Student: The target is 2-isopropylmalate synthase from Betaproteobacteria, an enzyme of leucine biosynthesis. The site is an exposed strand and the helix beside it.

The target sequence, possibly a single domain, is MNAEGAEHQDNQFQFISLAQQSETGERPHASVVFSNAGREIKASSDGNGPVDASFKAIESEVKSGAEMVLYSVNAISGSTESQGEVTVRLQRSGRVVNGVGADPDIVVASAKAYLSALNKLHSNQEVVAAQG

The starting design, a 91-residue minibinder, is DDDEEDDREYYFRLELELLPKDDITFYIEVSEVDDFGPTYSEDVDFHIEDPDELKEPPLDENISDDLRDLVFYFIDQFVEFLEPLRRRRRQ

Predicted structure:
Amino acid sequence: MNAEGAEHQDNQFQFISLAQQSETGERPHASVVFSNAGREIKASSDGNGPVDASFKAIESEVKSGAEMVLYSVNAISGSTESQGEVTVRLQRSGRVVNGVGADPDIVVASAKAYLSALNKLHSNQEVVAAQG
Amino acid sequence: DDDEEDDREYYFRLELELLPKDDITFYIEVSEVDDFGPTYSEDVDFHIEDPDELKEPPLDENISDDLRDLVFYFIDQFVEFLEPLRRRRRQ
């Protein structure tokens, strides 16, 4: 039972699933299921698009207070366009973190990236990366 | 003649810097690469202070028609996708 304090902070938030509904004439709606320290959270929100709805859903439960300052997509397209990687950069009180998510569905990749960034803010890994 | 367009890959890099509030810096880079290395690369960047300006972005006249079409394609896919404005009949 050693290493109790060092092991359970790297994955505070874990993506589980995402459902989106978009009907003609209705606002996009996203439901994101993720775990917070082992507890399943079902978050949902309307938004101006599926990604916006997903971010609002997650933030409504986590309430990080962070601001998104970068949203980036890198995609490779040839005979198949099945690979996309999203980077979300969050800033809070002068701290800047990057989260990365990958998925063929850009909405899922975005939610993964957002949660990845929140993990870095929550884990407080400032000491680990204090080599600058 | 029978080389089949099989190994060609296109790398798309889109970056949106979401400055505080309404500012958006838009950057798109396209690279075409085949077995012989890079064959084509082009990029465009611009700054928007009002999201409504994305319908007519201030693009350099010298960009290729293909890159111009790609810019509008990504604007339609990503800005509307992330777009906060609602075209309600609020007037």

How do they fit together?

Tutor: All structures and outcomes here are computed, with no experiment behind them. The binder's first strand pairs with the target's strand: binder Y10, F12, L14, L16 and L18 make backbone hydrogen bonds to target S77, A75, V73, Y71 and V69, respectively. From the binder's second helix, F78 rests against target Y71. Each mutant is made from the best design so far, the incumbent, and compared with it.

Student: Does L14T make the binder bind better?

Tutor: No, predicted binding is far worse. Binder L14 sits midway along the paired strand, its backbone bonded to target S72 and V73. With threonine, no reliable bound arrangement emerges. Threonine has the same backbone groups, so the trouble probably lies in its shorter, more polar side chain.

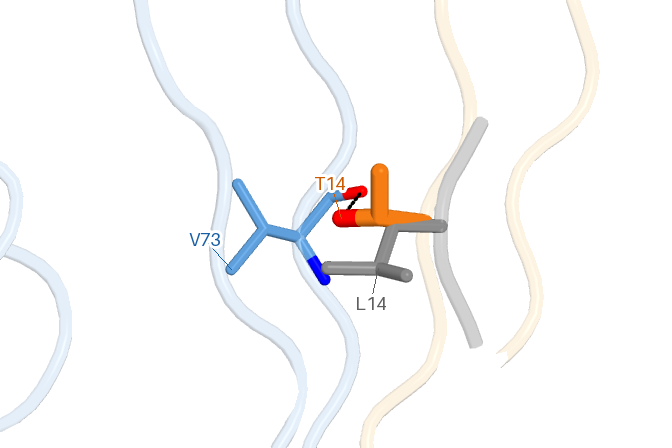
L14T beside target V73, with the old side chain gray, the new one orange and target residues blue. The close-ups each come from a single predicted structure, whose polar contacts are dashed; the discussion ignores those that don't recur across predictions.

Student: Does R8E give a better or a worse binder?

Tutor: A worse one, by prediction. Binder R8 lies in a loop and only grazes target G78, yet the glutamate version cannot be placed with confidence. Reversing the charge on an already acidic binder may matter, but that faint contact explains little.

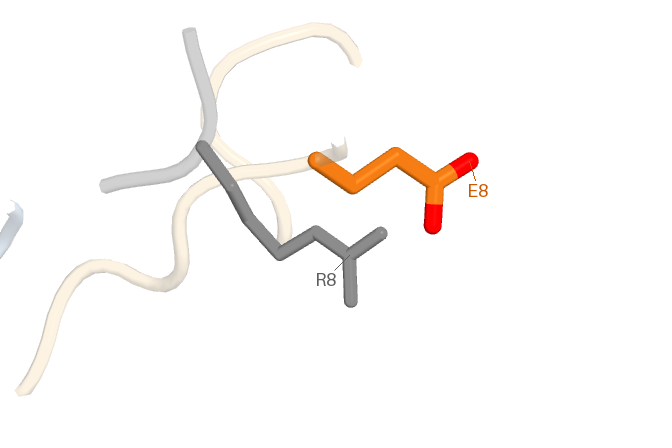
R8E laid onto the earlier design's pose, with no target residue near enough to draw.

Student: Is the R13N version a better binder than the incumbent?

Tutor: No, it is expected to be poorer. R13, in the binder's paired strand, lightly brushes target V73 and N74, and with asparagine the pose becomes uncertain. Asparagine is less inclined to form strands, so it may unsettle the backbone pairing.

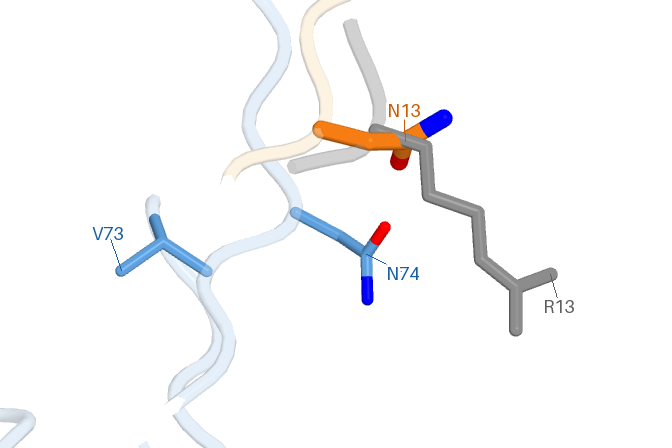
R13N beside target V73 and N74.

Student: Would you keep E17I or drop it?

Tutor: Either way; predicted binding hardly shifts, so the starting design stays. Binder E17 only skims target V69 and L70, whereas isoleucine settles against L70, a natural nonpolar partner. Binder F12, F74 and Q77 also gain contacts with target V73, Y71 and G49, respectively, but the extra packing brings no clear benefit.

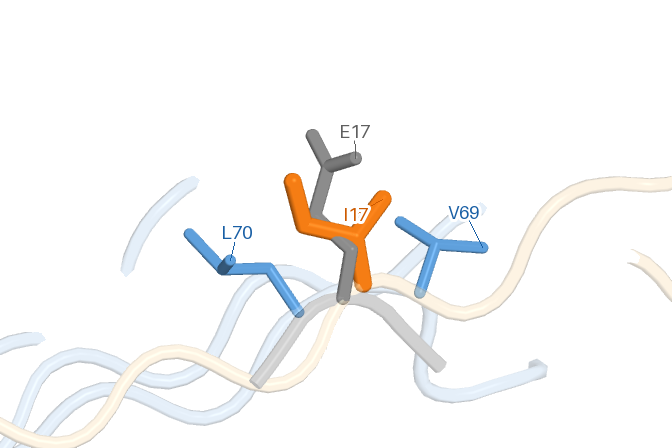
E17I beside target V69 and L70.

Student: Is it correct that P84G outperforms the incumbent?

Tutor: No, it underperforms in the prediction. P84, in the binder's second helix, has no lasting contact with the target, and the glycine mutant finds no dependable pose. No lost contact accounts for this, though glycine's flexibility might loosen that part of the binder.

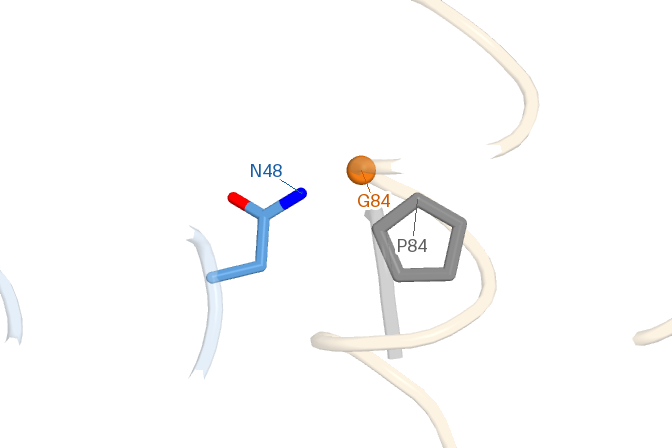
P84G laid onto the earlier design's pose, near target N48.

Student: Does L85N improve binding?

Tutor: Yes, predicted binding rises greatly, and this mutant becomes the incumbent. Neither leucine nor asparagine at this position in the second helix touches the target steadily. The changes appear elsewhere: binder E17 forms a salt bridge with target R89, binder F12 meets target V73, and binder Q77 meets target G49, while binder L18 leaves target M68. The effect seems indirect, perhaps through a change in how the helix settles.

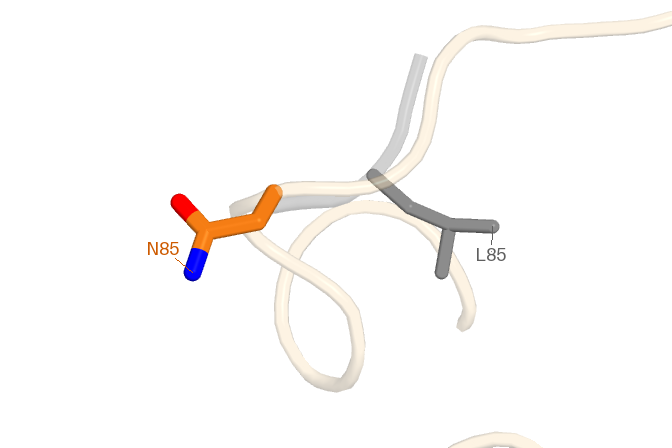
L85N with the old binder laid onto the new pose and no target residue near enough to draw.

Student: With L85N in place, is E80G better or worse?

Tutor: Far worse, as modelled. E80, on the binder's second helix, forms a salt bridge with target K56, despite lying near the negative target D52. Glycine has only glancing contact with those residues and target N48, and the bridge from binder E17 to target R89 also disappears. Losing a charge pair and weakening the helix could both contribute.

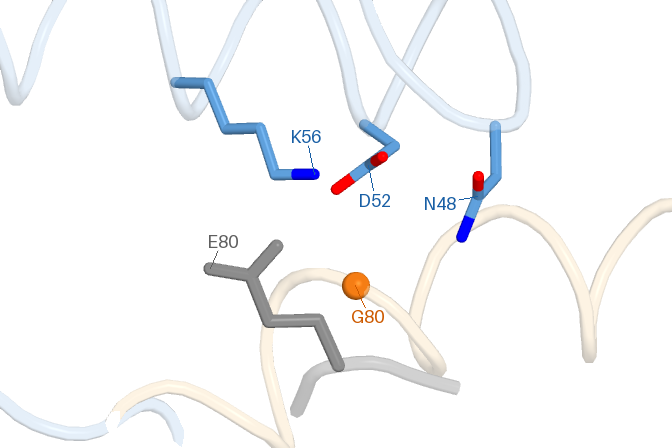
E80G beside target N48, D52 and K56.

Student: Does the L14M version bind better than the incumbent?

Tutor: No, they are predicted to be on par, so leucine stays. Binder L14 lies against target Y71 and V73. Methionine keeps the Y71 contact and the backbone bonds but gives up the packing against V73. Taken with the threonine result, this suggests that the position needs a fairly long nonpolar side chain, with some freedom of shape.

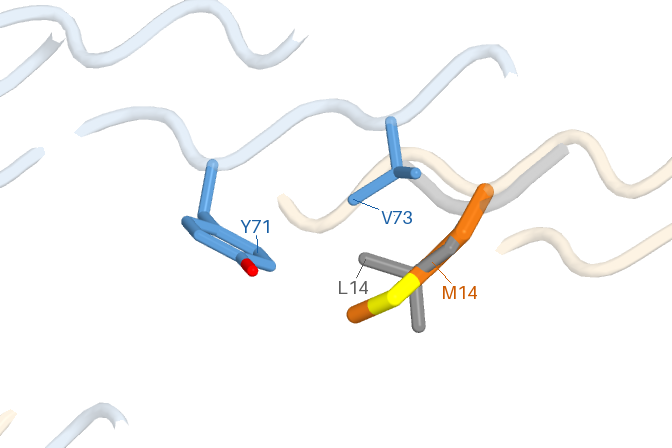
L14M beside target Y71 and V73.

Student: Should Y10K be kept or dropped?

Tutor: Drop it; predicted binding suffers. Binder Y10, near the start of the strand, both rests on target S77 and bonds to its backbone. Lysine keeps that bond and adds another to S77, but loses the packing. The pose shifts, separating binder E17 from target R89 and breaking binder Q77's hydrogen bond to target V51. The ring may help hold the binder in position.

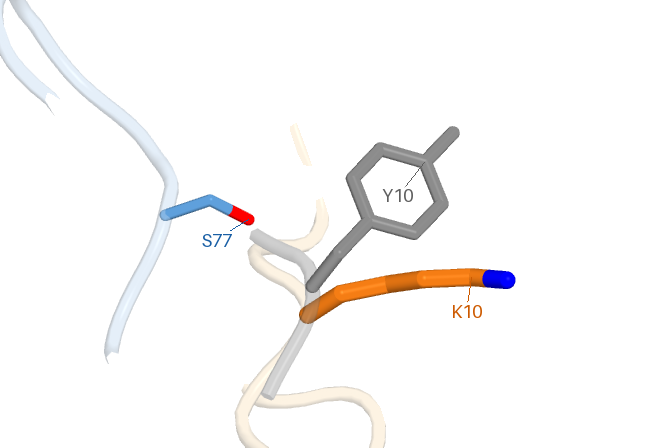
Y10K beside target S77.

Student: Is it fair to say that F12S outperforms the incumbent?

Tutor: No, it is predicted to fall far behind. Binder F12 covers target V73 and A75 while its backbone pairs with A75. With serine, no convincing complex emerges. A small polar group presumably cannot replace a ring over that nonpolar patch.

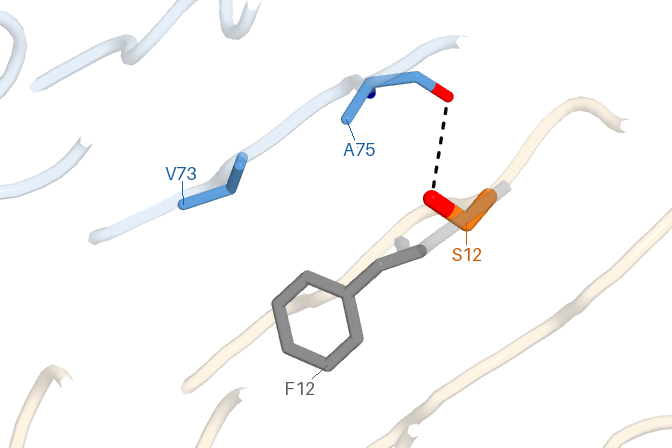
F12S beside target V73 and A75.

Student: Does Q77Y strengthen binding?

Tutor: No, computed binding is much worse. Q77, on the binder's second helix, fits against target G49, V51 and D52 and hydrogen-bonds to the backbone of the last two. The tyrosine mutant has no trustworthy pose. Glutamine's amide suits the exposed backbone at the start of a helix, where a bulky ring probably cannot make the same bonds.

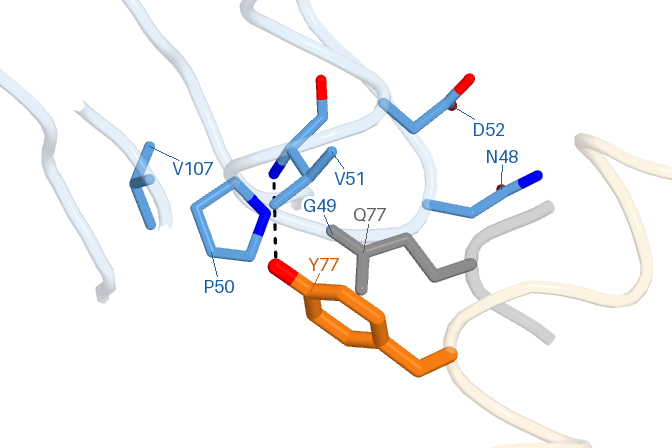
Q77Y among target N48, G49, P50, V51, D52 and V107.

Student: Does E80K turn this into a better or a worse binder?

Tutor: A much worse one, according to the prediction. Binder E80's salt bridge to target K56 gives way to a lysine contact with target N48, and binder Q77 loses its bond to target V51. A positive charge might look attractive beside target D52, but pairing with K56 appears to matter more, as the glycine mutant also suggests.

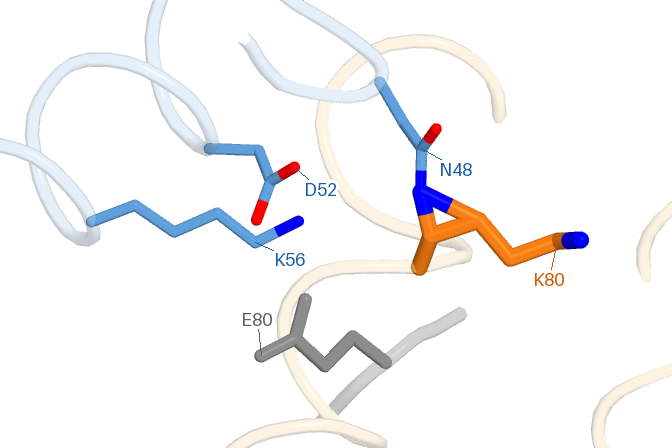
E80K beside target N48, D52 and K56.

Student: Is the Y10L version better than the incumbent?

Tutor: No, it is modelled as a far poorer binder. Leucine retains the backbone bond to target S77 but lacks tyrosine's packing there, and binder E17 again parts from target R89. Since neither lysine nor leucine substitutes, the aromatic shape may be what counts, though the contacts do not explain why leucine costs more.

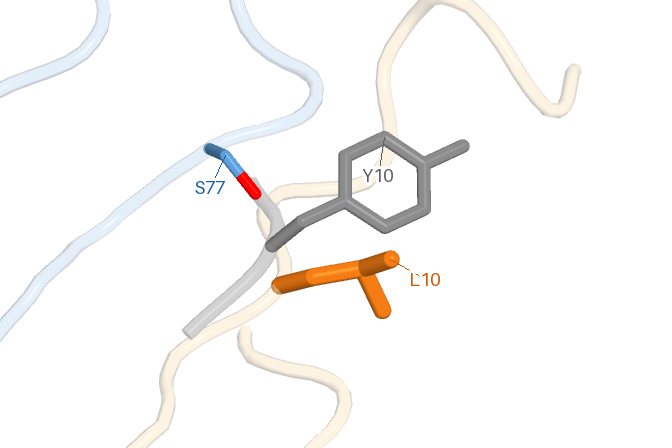
Y10L beside target S77.

Student: Would you keep or drop F81N?

Tutor: Drop it; expected binding falls steeply. F81, on the binder's second helix, nestles against target F55 and M68. Asparagine leaves that nonpolar patch and merely brushes target D52 and K56. Binder E15 and E17 also lose their contacts with target L70, so a polar residue here may disturb the strand as well as the helix.

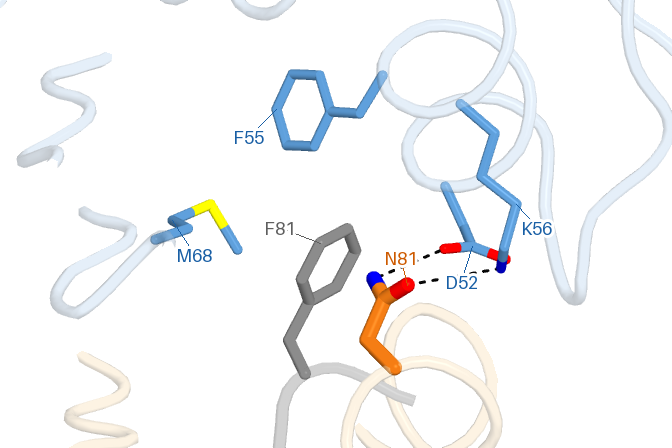
F81N beside target D52, F55, K56 and M68.

Student: Is it correct that E15D beats the incumbent?

Tutor: No, it is computed to underperform by a wide margin. Binder E15 leans on target L70 from the paired strand, whereas the shorter aspartate hydrogen-bonds to target S72. Nearby, binder E17 loses both target L70 and R89. The charge is unchanged, so reach, or aspartate's weaker preference for strands, is the likelier cause.

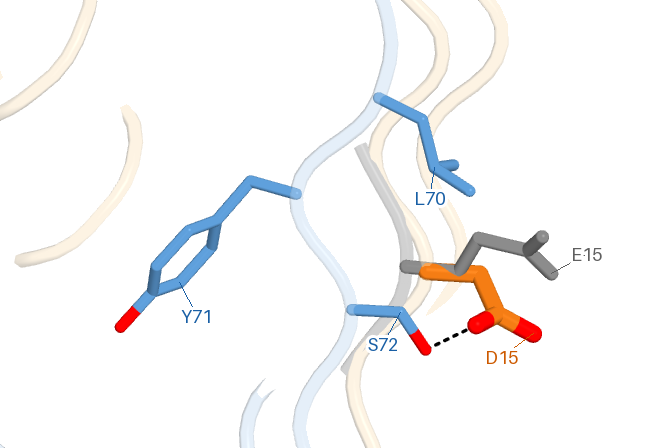
E15D beside target L70, Y71 and S72.

Student: Does F81L make it bind better?

Tutor: Yes, predicted binding goes up, and F81L joins L85N in the incumbent. Where phenylalanine touches target F55 and M68, leucine keeps only M68, so the contacts alone do not explain the gain. Given the asparagine result, the position seems to need a nonpolar group, and a smaller one may fit more comfortably.

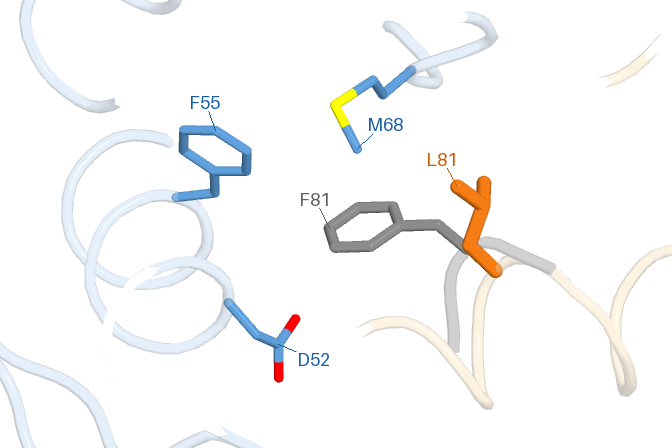
F81L beside target D52, F55 and M68.

Student: On that background, is F78L better or worse?

Tutor: Far worse, in the prediction. Binder F78 spans target V51, F55, M68 and Y71, reaching both the helix and the strand of the site. Leucine retains only Y71. Binder L81 gains contacts with target D52 and F55, but binder E80 loses its bridge to target K56. The full ring is probably needed to fill this space.

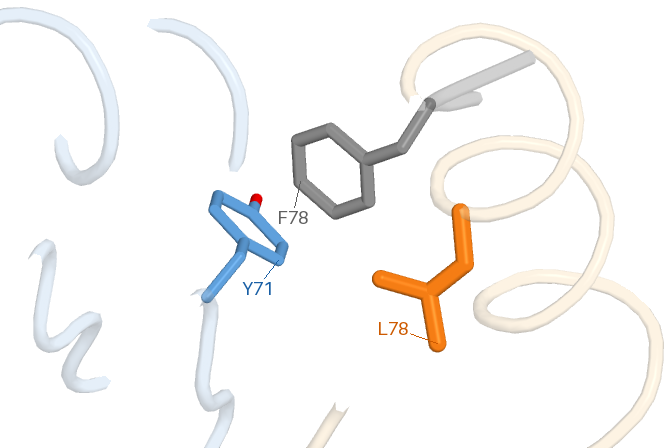
F78L beside target Y71, with the old binder laid onto the new pose.

Student: Now that the binder has L81, is an E80K version better than the incumbent?

Tutor: No, it is again predicted to be far poorer. Lysine lies against target N48 and G49 in place of glutamate's bridge to target K56, and binder E17 loses target R89. The apparent preference for a negative charge survives the change next door.

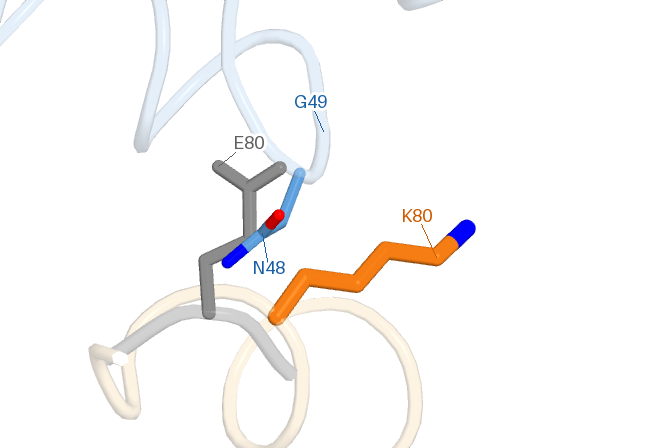
E80K beside target N48 and G49, with the old binder laid onto the new pose.

Student: Which design comes out best overall?

Tutor: F81L/L85N, which is predicted to bind far better than the starting design and has a confidently modelled interface.

Its sequence is DDDEEDDREYYFRLELELLPKDDITFYIEVSEVDDFGPTYSEDVDFHIEDPDELKEPPLDENISDDLRDLVFYFIDQFVELLEPNRRRRRQ

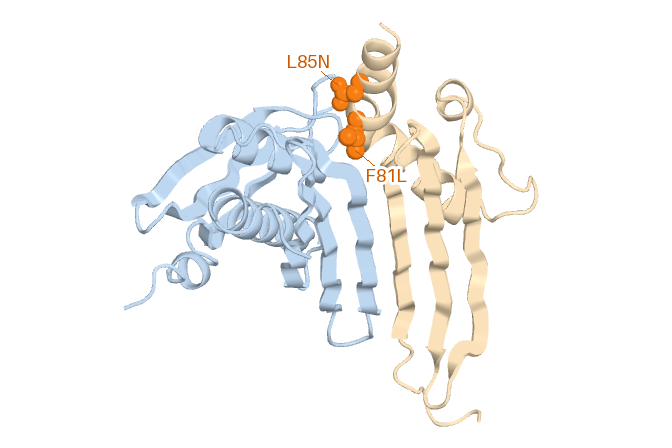
The final complex, with the target pale blue, the binder pale orange and the F81L/L85N side chains as orange spheres.

Student: What does this target want from a binder?

Tutor: The predictions favor a strand that pairs with the target's backbone from V69 to S77. Along that binder strand, they prefer tyrosine at 10, phenylalanine at 12 over target V73 and A75, and leucine or methionine at 14 against target Y71. Arginine suits binder position 13, and glutamate at 15 reaches target L70. The salt bridge from binder E17 to target R89 vanishes in many poorer mutants, although isoleucine is tolerated at 17 in the starting design, which lacks the bridge.

On the binder's helix, they favor glutamine at 77 for bonding to the target's backbone, phenylalanine at 78 across the nonpolar patch, glutamate at 80 facing target K56, and leucine at 81 against target M68. Away from steady contact, they prefer asparagine to leucine at binder position 85 and disfavor R8E and P84G. At the interface, they argue against small polar residues at binder positions 12, 14 and 81, shortened side chains at 13 and 15, a bulky ring at 77, a smaller group at 78, and removing or reversing the charge at 80.